# Tuning a minibinder against an Oleiphilus cyclic nucleotide-binding protein

The target is a cyclic nucleotide-binding protein, or possibly one domain of it, from Oleiphilus messinensis.

Target sequence: MAQILDKTSWANDFSWEQILKLCRYFDYHEIVGGTVVFEQGSTEREMGVLISGVLSVLRTEGGQEFKLVQLRPPQTFGEIALIDGQPRSAKAVAVDDVVYLAIRKAQLDKLVNDHPLIAYKLMWKISLLLSQRLRQTSSKLVEYLDQ

Starting binder: SRPERAAEEQVEALIAAGRSGLDPEERRELREAAEDLVRAYEEEGTEEDQDWFFVLRLAAAVVLN

The two are predicted to dock like this:
Amino acid sequence: MAQILDKTSWANDFSWEQILKLCRYFDYHEIVGGTVVFEQGSTEREMGVLISGVLSVLRTEGGQEFKLVQLRPPQTFGEIALIDGQPRSAKAVAVDDVVYLAIRKAQLDKLVNDHPLIAYKLMWKISLLLSQRLRQTSSKLVEYLDQ
Amino acid sequence: SRPERAAEEQVEALIAAGRSGLDPEERRELREAAEDLVRAYEEEGTEEDQDWFFVLRLAAAVVLN
């Protein structure tokens, strides 16, 4: 009996061996509540993966500060700036004590050179996360417009 | 969900253990616990559960390596 596994949803899954290689390109950060992780307008090409605590994302417009969203594990942040290098549209501030893992563009480039398959899987995971966020944002916009 | 809470609890244990220091046997046990959790739930989890499993495995690798 032959089973055909038509499985593309797991293409972004990492083996433990792959995770052990991937982890070398991440830095570990512990920060206290109130710490600014990145400023609005900053251009650092870095993304983070929240593993503990809450970040608040805030945007200043016309001298007034708006709280856009709170991020909690296992959410990521900064992946758009990592990818496109554009100035950050908001700042991120730790609400309480936060632990996060971060990868800079230079380390991502090194990962691409050292382990192209792992880099592909990481970029695929980032793409899936962005897709989820777009769907959620689109749904919230529709709900808002129906008010 | 129950898988998300279990993964979150193991991540907190990893953070605490990293602060206090671990011998090689404790490191192996924590790694195995993370692997076992993922294996037990990997077919049942939601997309957010799968994200937690990635976070747990990456955190374990960073903290325990």

The site combines a largely hydrophobic surface, including target W16, I19, L22, C23, I51, P74 and L101, with polar residues such as E30 and K125. The 65-residue binder meets it with three helices, chiefly helix 3.

All structures here are modelled, and every effect on binding is a computed judgment, with nothing measured. Each variant is compared with its parent, the best design so far. Mutations are always in the binder.

## 1. R39E and E44D

With R39E and E44D, the binder is predicted to grip the target better. Both positions lie in helix 2, and neither makes a steady target contact before or after. The pair makes the binder more negative, but the contacts do not explain the gain, and neither mutation can be credited alone. This variant becomes the parent.

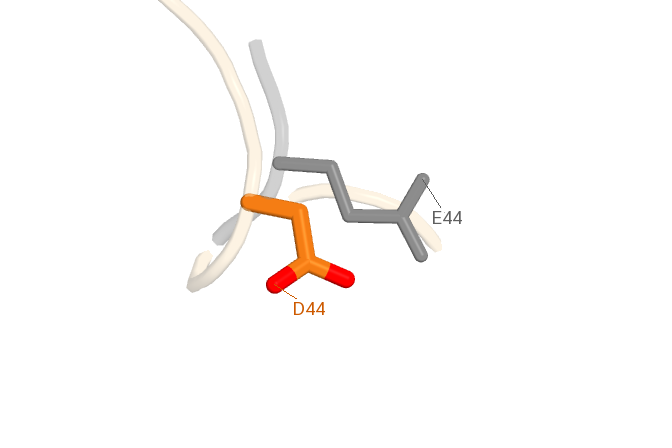
Close-up of E44D, with the old side chain gray and the new one orange; target residues, blue in these views, are too distant to appear here. Only one of the repeated predictions is pictured each time, with dashes for its possible hydrogen bonds; the text goes by what most predictions agree on, which may be fewer bonds.

## 2. V38I and V62T

The V38I/V62T variant is expected to lose much of its affinity, and it has no reliable modelled pose. In the parent, V38 in helix 2 makes no steady contact, while V62 in helix 3 rests against target C23, Y28 and L101. Threonine plausibly puts a hydroxyl where this greasy patch favors a methyl, though V38I may also contribute. Both are dropped.

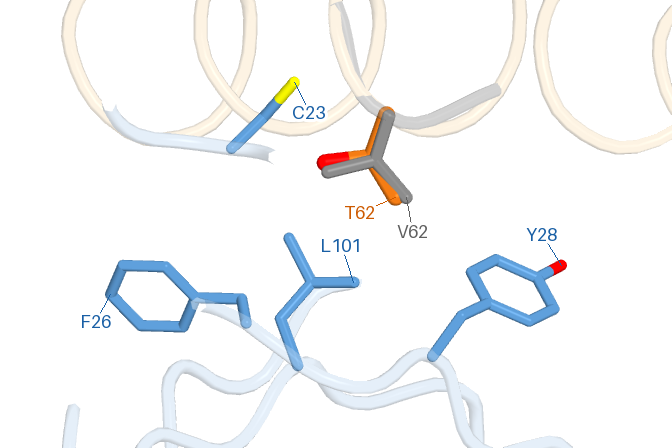
V62T with target C23, F26, Y28 and L101.

## 3. G18R

G18R yields a tighter predicted binder. The glycine in helix 1 has no steady target contact, whereas arginine reaches target Y28. Its long side chain suits an aromatic face, and replacing glycine may also steady the helix. G18R joins the parent.

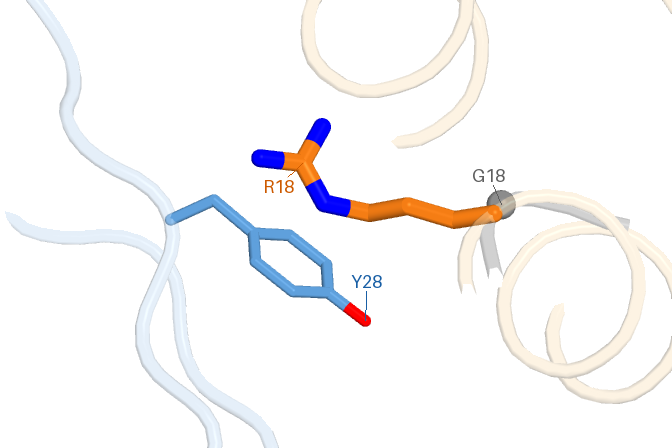
G18R beside target Y28.

## 4. E12F and D51V

E12F and D51V make predicted binding much weaker. In helix 1, F12 trades a hydrogen bond to target S52 for packing against I51 and S52. In helix 3, V51 keeps target P74 and adds W10, but forfeits the salt bridge to K125. Binder V11 and I15 also lose their hold on target I51, and I15 on V99. The new hydrophobic contacts apparently cannot repay these losses, and the pair is discarded.

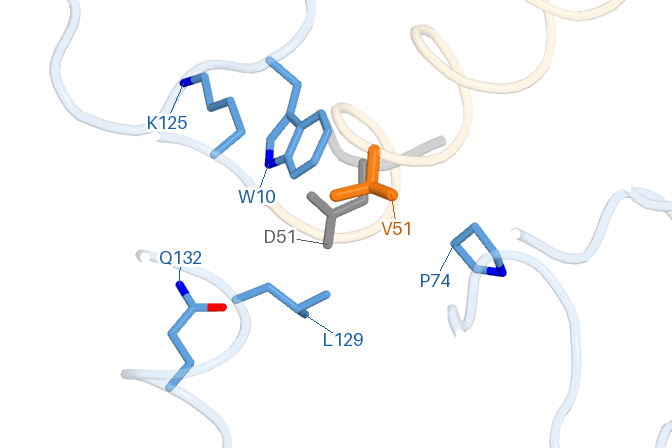
D51V with target W10, P74, K125, L129 and Q132.

## 5. A61Q

With A61Q, the binder is predicted to grip far worse, and its placement on the target becomes uncertain. The parent's alanine, in helix 3, sits against target C23. Glutamine is probably too long and polar for that close approach, so alanine stays.

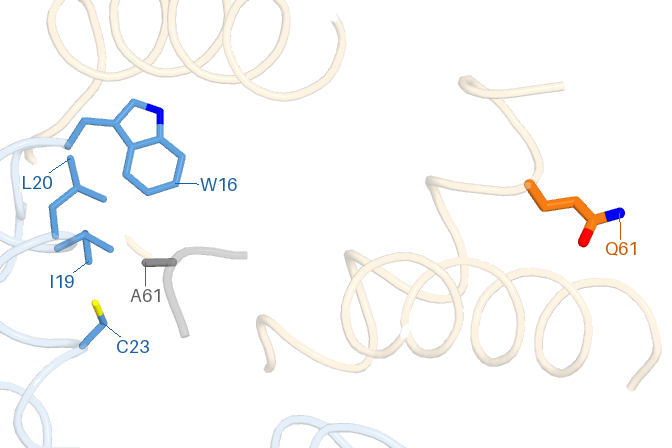
A61Q, with the variant laid onto the parent's pose, near target W16, I19, L20 and C23.

## 6. E35R

The E35R variant is expected to lose affinity. Both side chains lie against target W16 from helix 2, so the contacts offer no clear cause. The reversed charge may suit its surroundings less well. The parent keeps E35.

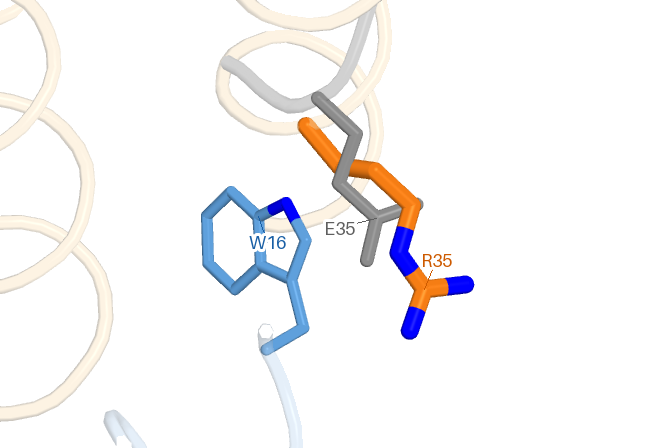
E35R next to target W16.

## 7. V63I

V63I yields a tighter binder in the prediction. Near the end of helix 3, valine and isoleucine both touch target Y28. The extra carbon likely covers the ring more fully while keeping the branched, hydrophobic character. V63I is carried forward.

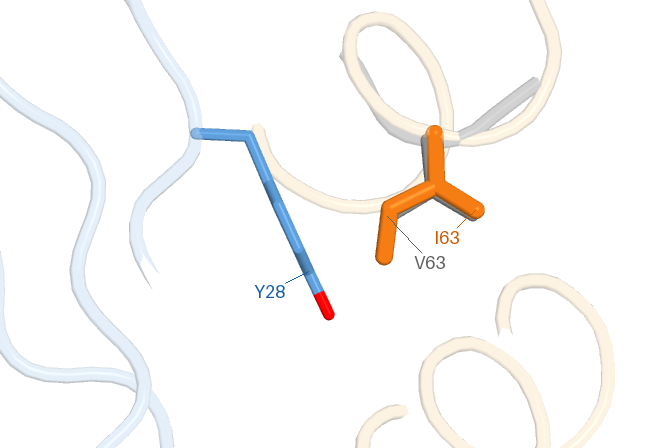
V63I beside target Y28.

## 8. L14I

L14I makes essentially no difference to computed binding. Neither isomer contacts the target steadily from this helix 1 position. Elsewhere, binder R31 slips off target W16, with no evident net cost. The parent retains leucine.

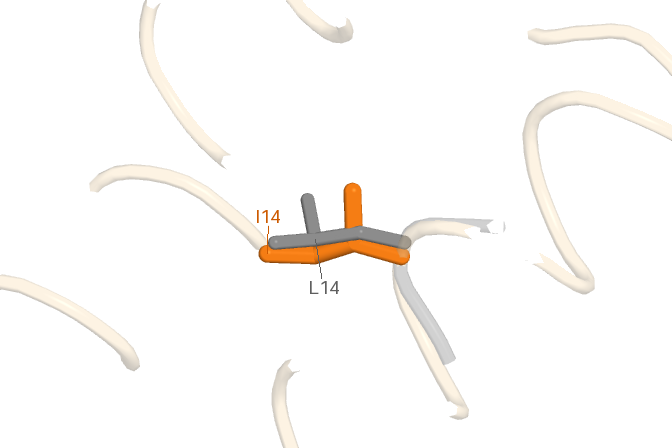
L14I, with no target residue near enough to show.

## 9. R31E and V55A

With R31E and V55A, the modelled grip worsens. In helix 2, E31 remains against target W16 as arginine did, and adds a hydrogen bond to it. In helix 3, valine's packing on target I51 and P74 dwindles to alanine's glancing contact with those two and V49, although binder A59 now meets I51. A poorly filled hollow could contribute, but this pair cannot separate the two effects. Neither is kept.

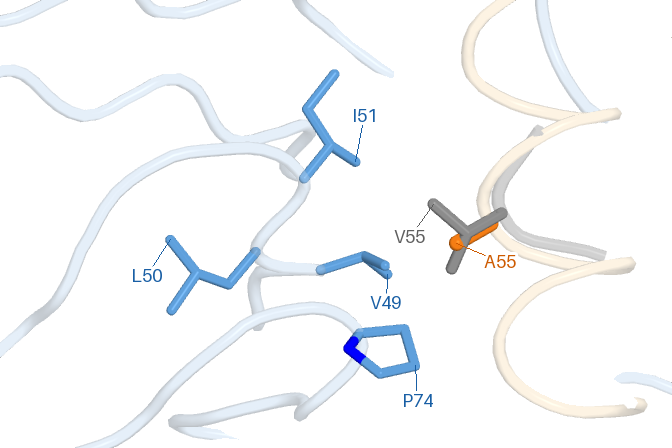
V55A with target V49, L50, I51 and P74.

## 10. R31E

The R31E variant is predicted to lose affinity. Glutamate still touches target W16, this time without a hydrogen bond, and binder E42 now lies near the like-charged target D13. Arginine's positive charge may suit the tryptophan ring better. Because R31E is costly alone, the previous loss cannot simply be blamed on V55A. R31 stays.

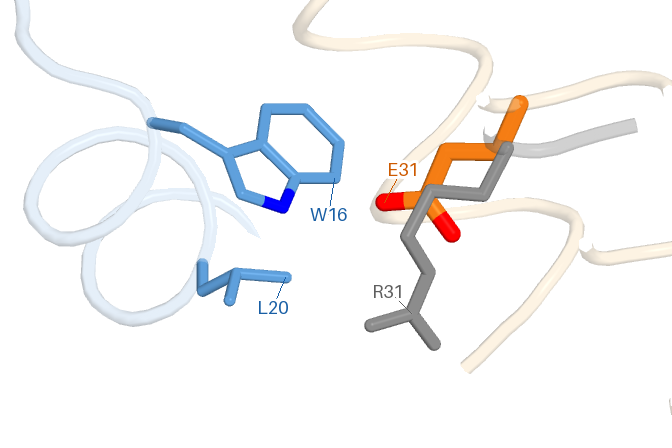
R31E with target W16 and L20.

## 11. A34L

A34L yields a looser predicted binder. This helix 2 alanine touches target W16 in the starting design but has no steady contact in the current parent, and leucine gains none. The contacts leave the loss unexplained, and the mutation is set aside.

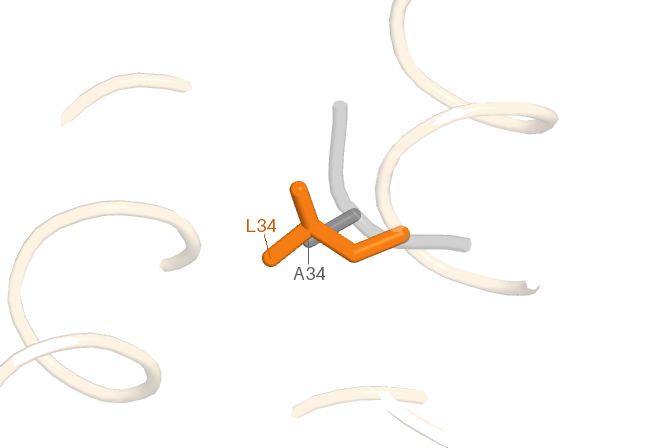
A34L, with no target residue within drawing range.

## 12. W52E

W52E makes computed binding far weaker. The helix 3 tryptophan covers target P73 and P74, while glutamate reaches only P74. Binder R31 also loses target W16, and A61 loses I19. Proline rings stack well against aromatic faces, so a smaller, charged side chain is probably a poor substitute. W52 remains.

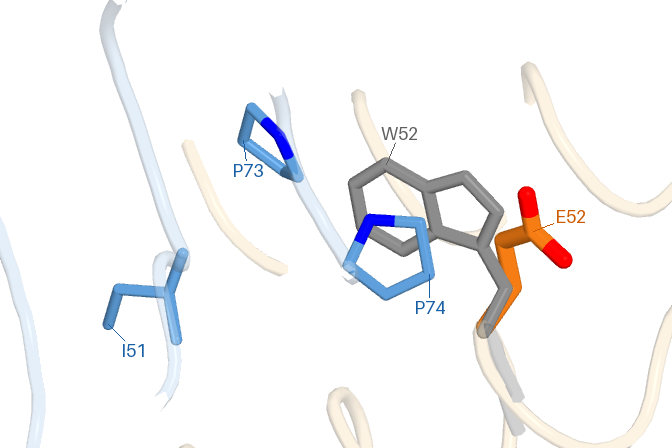
W52E with target I51, P73 and P74.

## 13. R31E and Q50E

With R31E and Q50E, the binder is expected to grip much worse. Position 31 loses steady contact with target W16. In helix 3, Q50 grazes target D13, whereas E50 grazes N12. The drop exceeds that of R31E alone, suggesting that a new negative charge near D13 adds a penalty, though Q50E is not tested separately. The parent is unchanged.

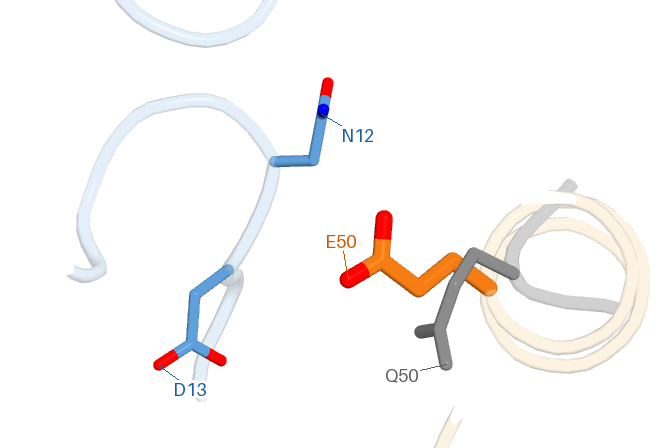
Q50E near target N12 and D13.

## 14. Q10V

The Q10V variant is predicted to lose affinity. Neither side chain at this helix 1 position contacts the target steadily, and binder A59 even gains contact with target I51. Valine's weaker preference for helices might matter, but the interface supplies no explanation. Glutamine is retained.

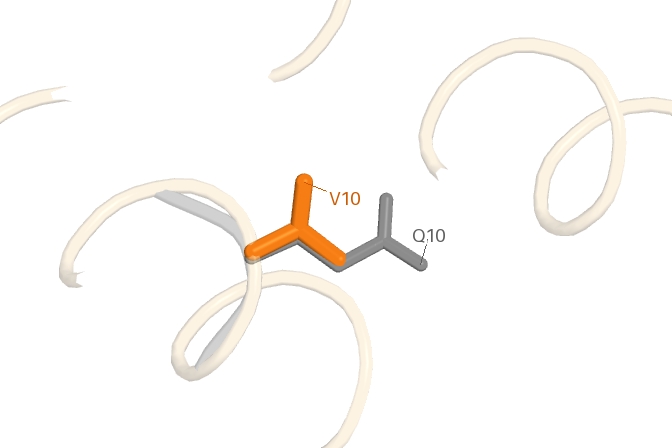
Q10V, with no target residue close enough to appear.

## 15. V55I

V55I yields a looser binder in the model. Isoleucine keeps valine's contacts with target I51 and P74 and adds V49. Touching more residues need not mean fitting better: the larger side chain may crowd a space that valine already fills. V55 stays.

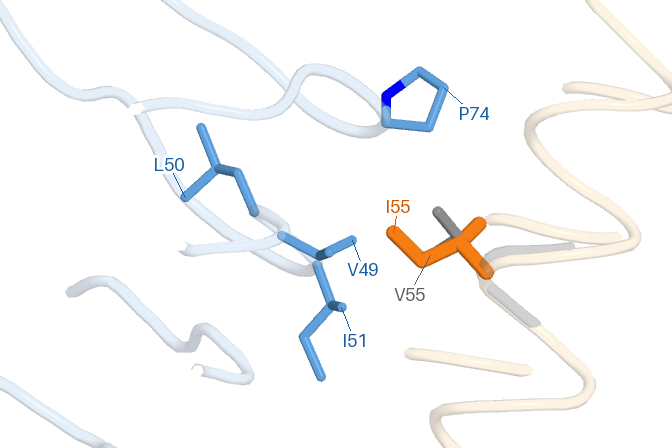
V55I with target V49, L50, I51 and P74.

## 16. F54Y

F54Y makes predicted binding much weaker. The helix 3 phenylalanine nestles among target F14, I19, L22 and K125. With tyrosine, the pose shifts and position 54 has no steady contact. Binder I15 and V55 also leave target I51, and A61 leaves I19. The pocket probably lacks room or a bonding partner for the hydroxyl, and the mutation is dropped.

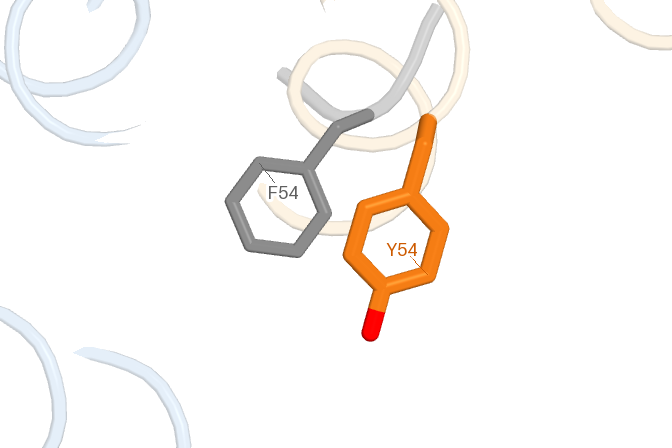
F54Y, with the old binder laid onto the new pose and no target residue near enough to draw.

## What this target wants from a binder

The best design carries G18R, R39E, E44D and V63I. It has a confidently modelled interface and is predicted to bind far better than the start.

Final binder: SRPERAAEEQVEALIAARRSGLDPEERRELREAAEDLVEAYEEDGTEEDQDWFFVLRLAAAVILN

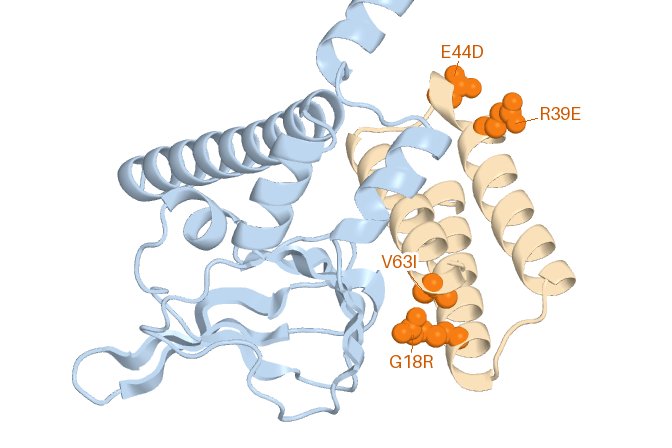
The final complex, with the target pale blue, the binder pale orange and side chains that differ from the start as orange spheres.

The predictions favor a closely fitted hydrophobic face on binder helix 3: tryptophan at 52 over the target's prolines, phenylalanine at 54, valine at 55 and a small alanine at 61. Binder L58 and V62 cover target C23 and L101, while V11 and I15 rest on I51. Of these four, only V62 is varied, and only in a pair.

At the rim, the predictions favor binder R18 and I63 against target Y28, and R31 and E35 against W16. The modelled polar links also appear worth preserving, though none is tested alone: binder E12 to target S52, R19 to E30, E47 to Q132, D51 to K125, and R57 to the F14 backbone. The R39E/E44D pair is favored without an evident contact.

The predictions argue against adding bulk or polarity in the snug central positions, trading polar links for hydrophobic contacts, and probably placing negative charge near target D13. Even positions without steady contacts, such as binder 10 and 34, can carry a predicted cost when changed.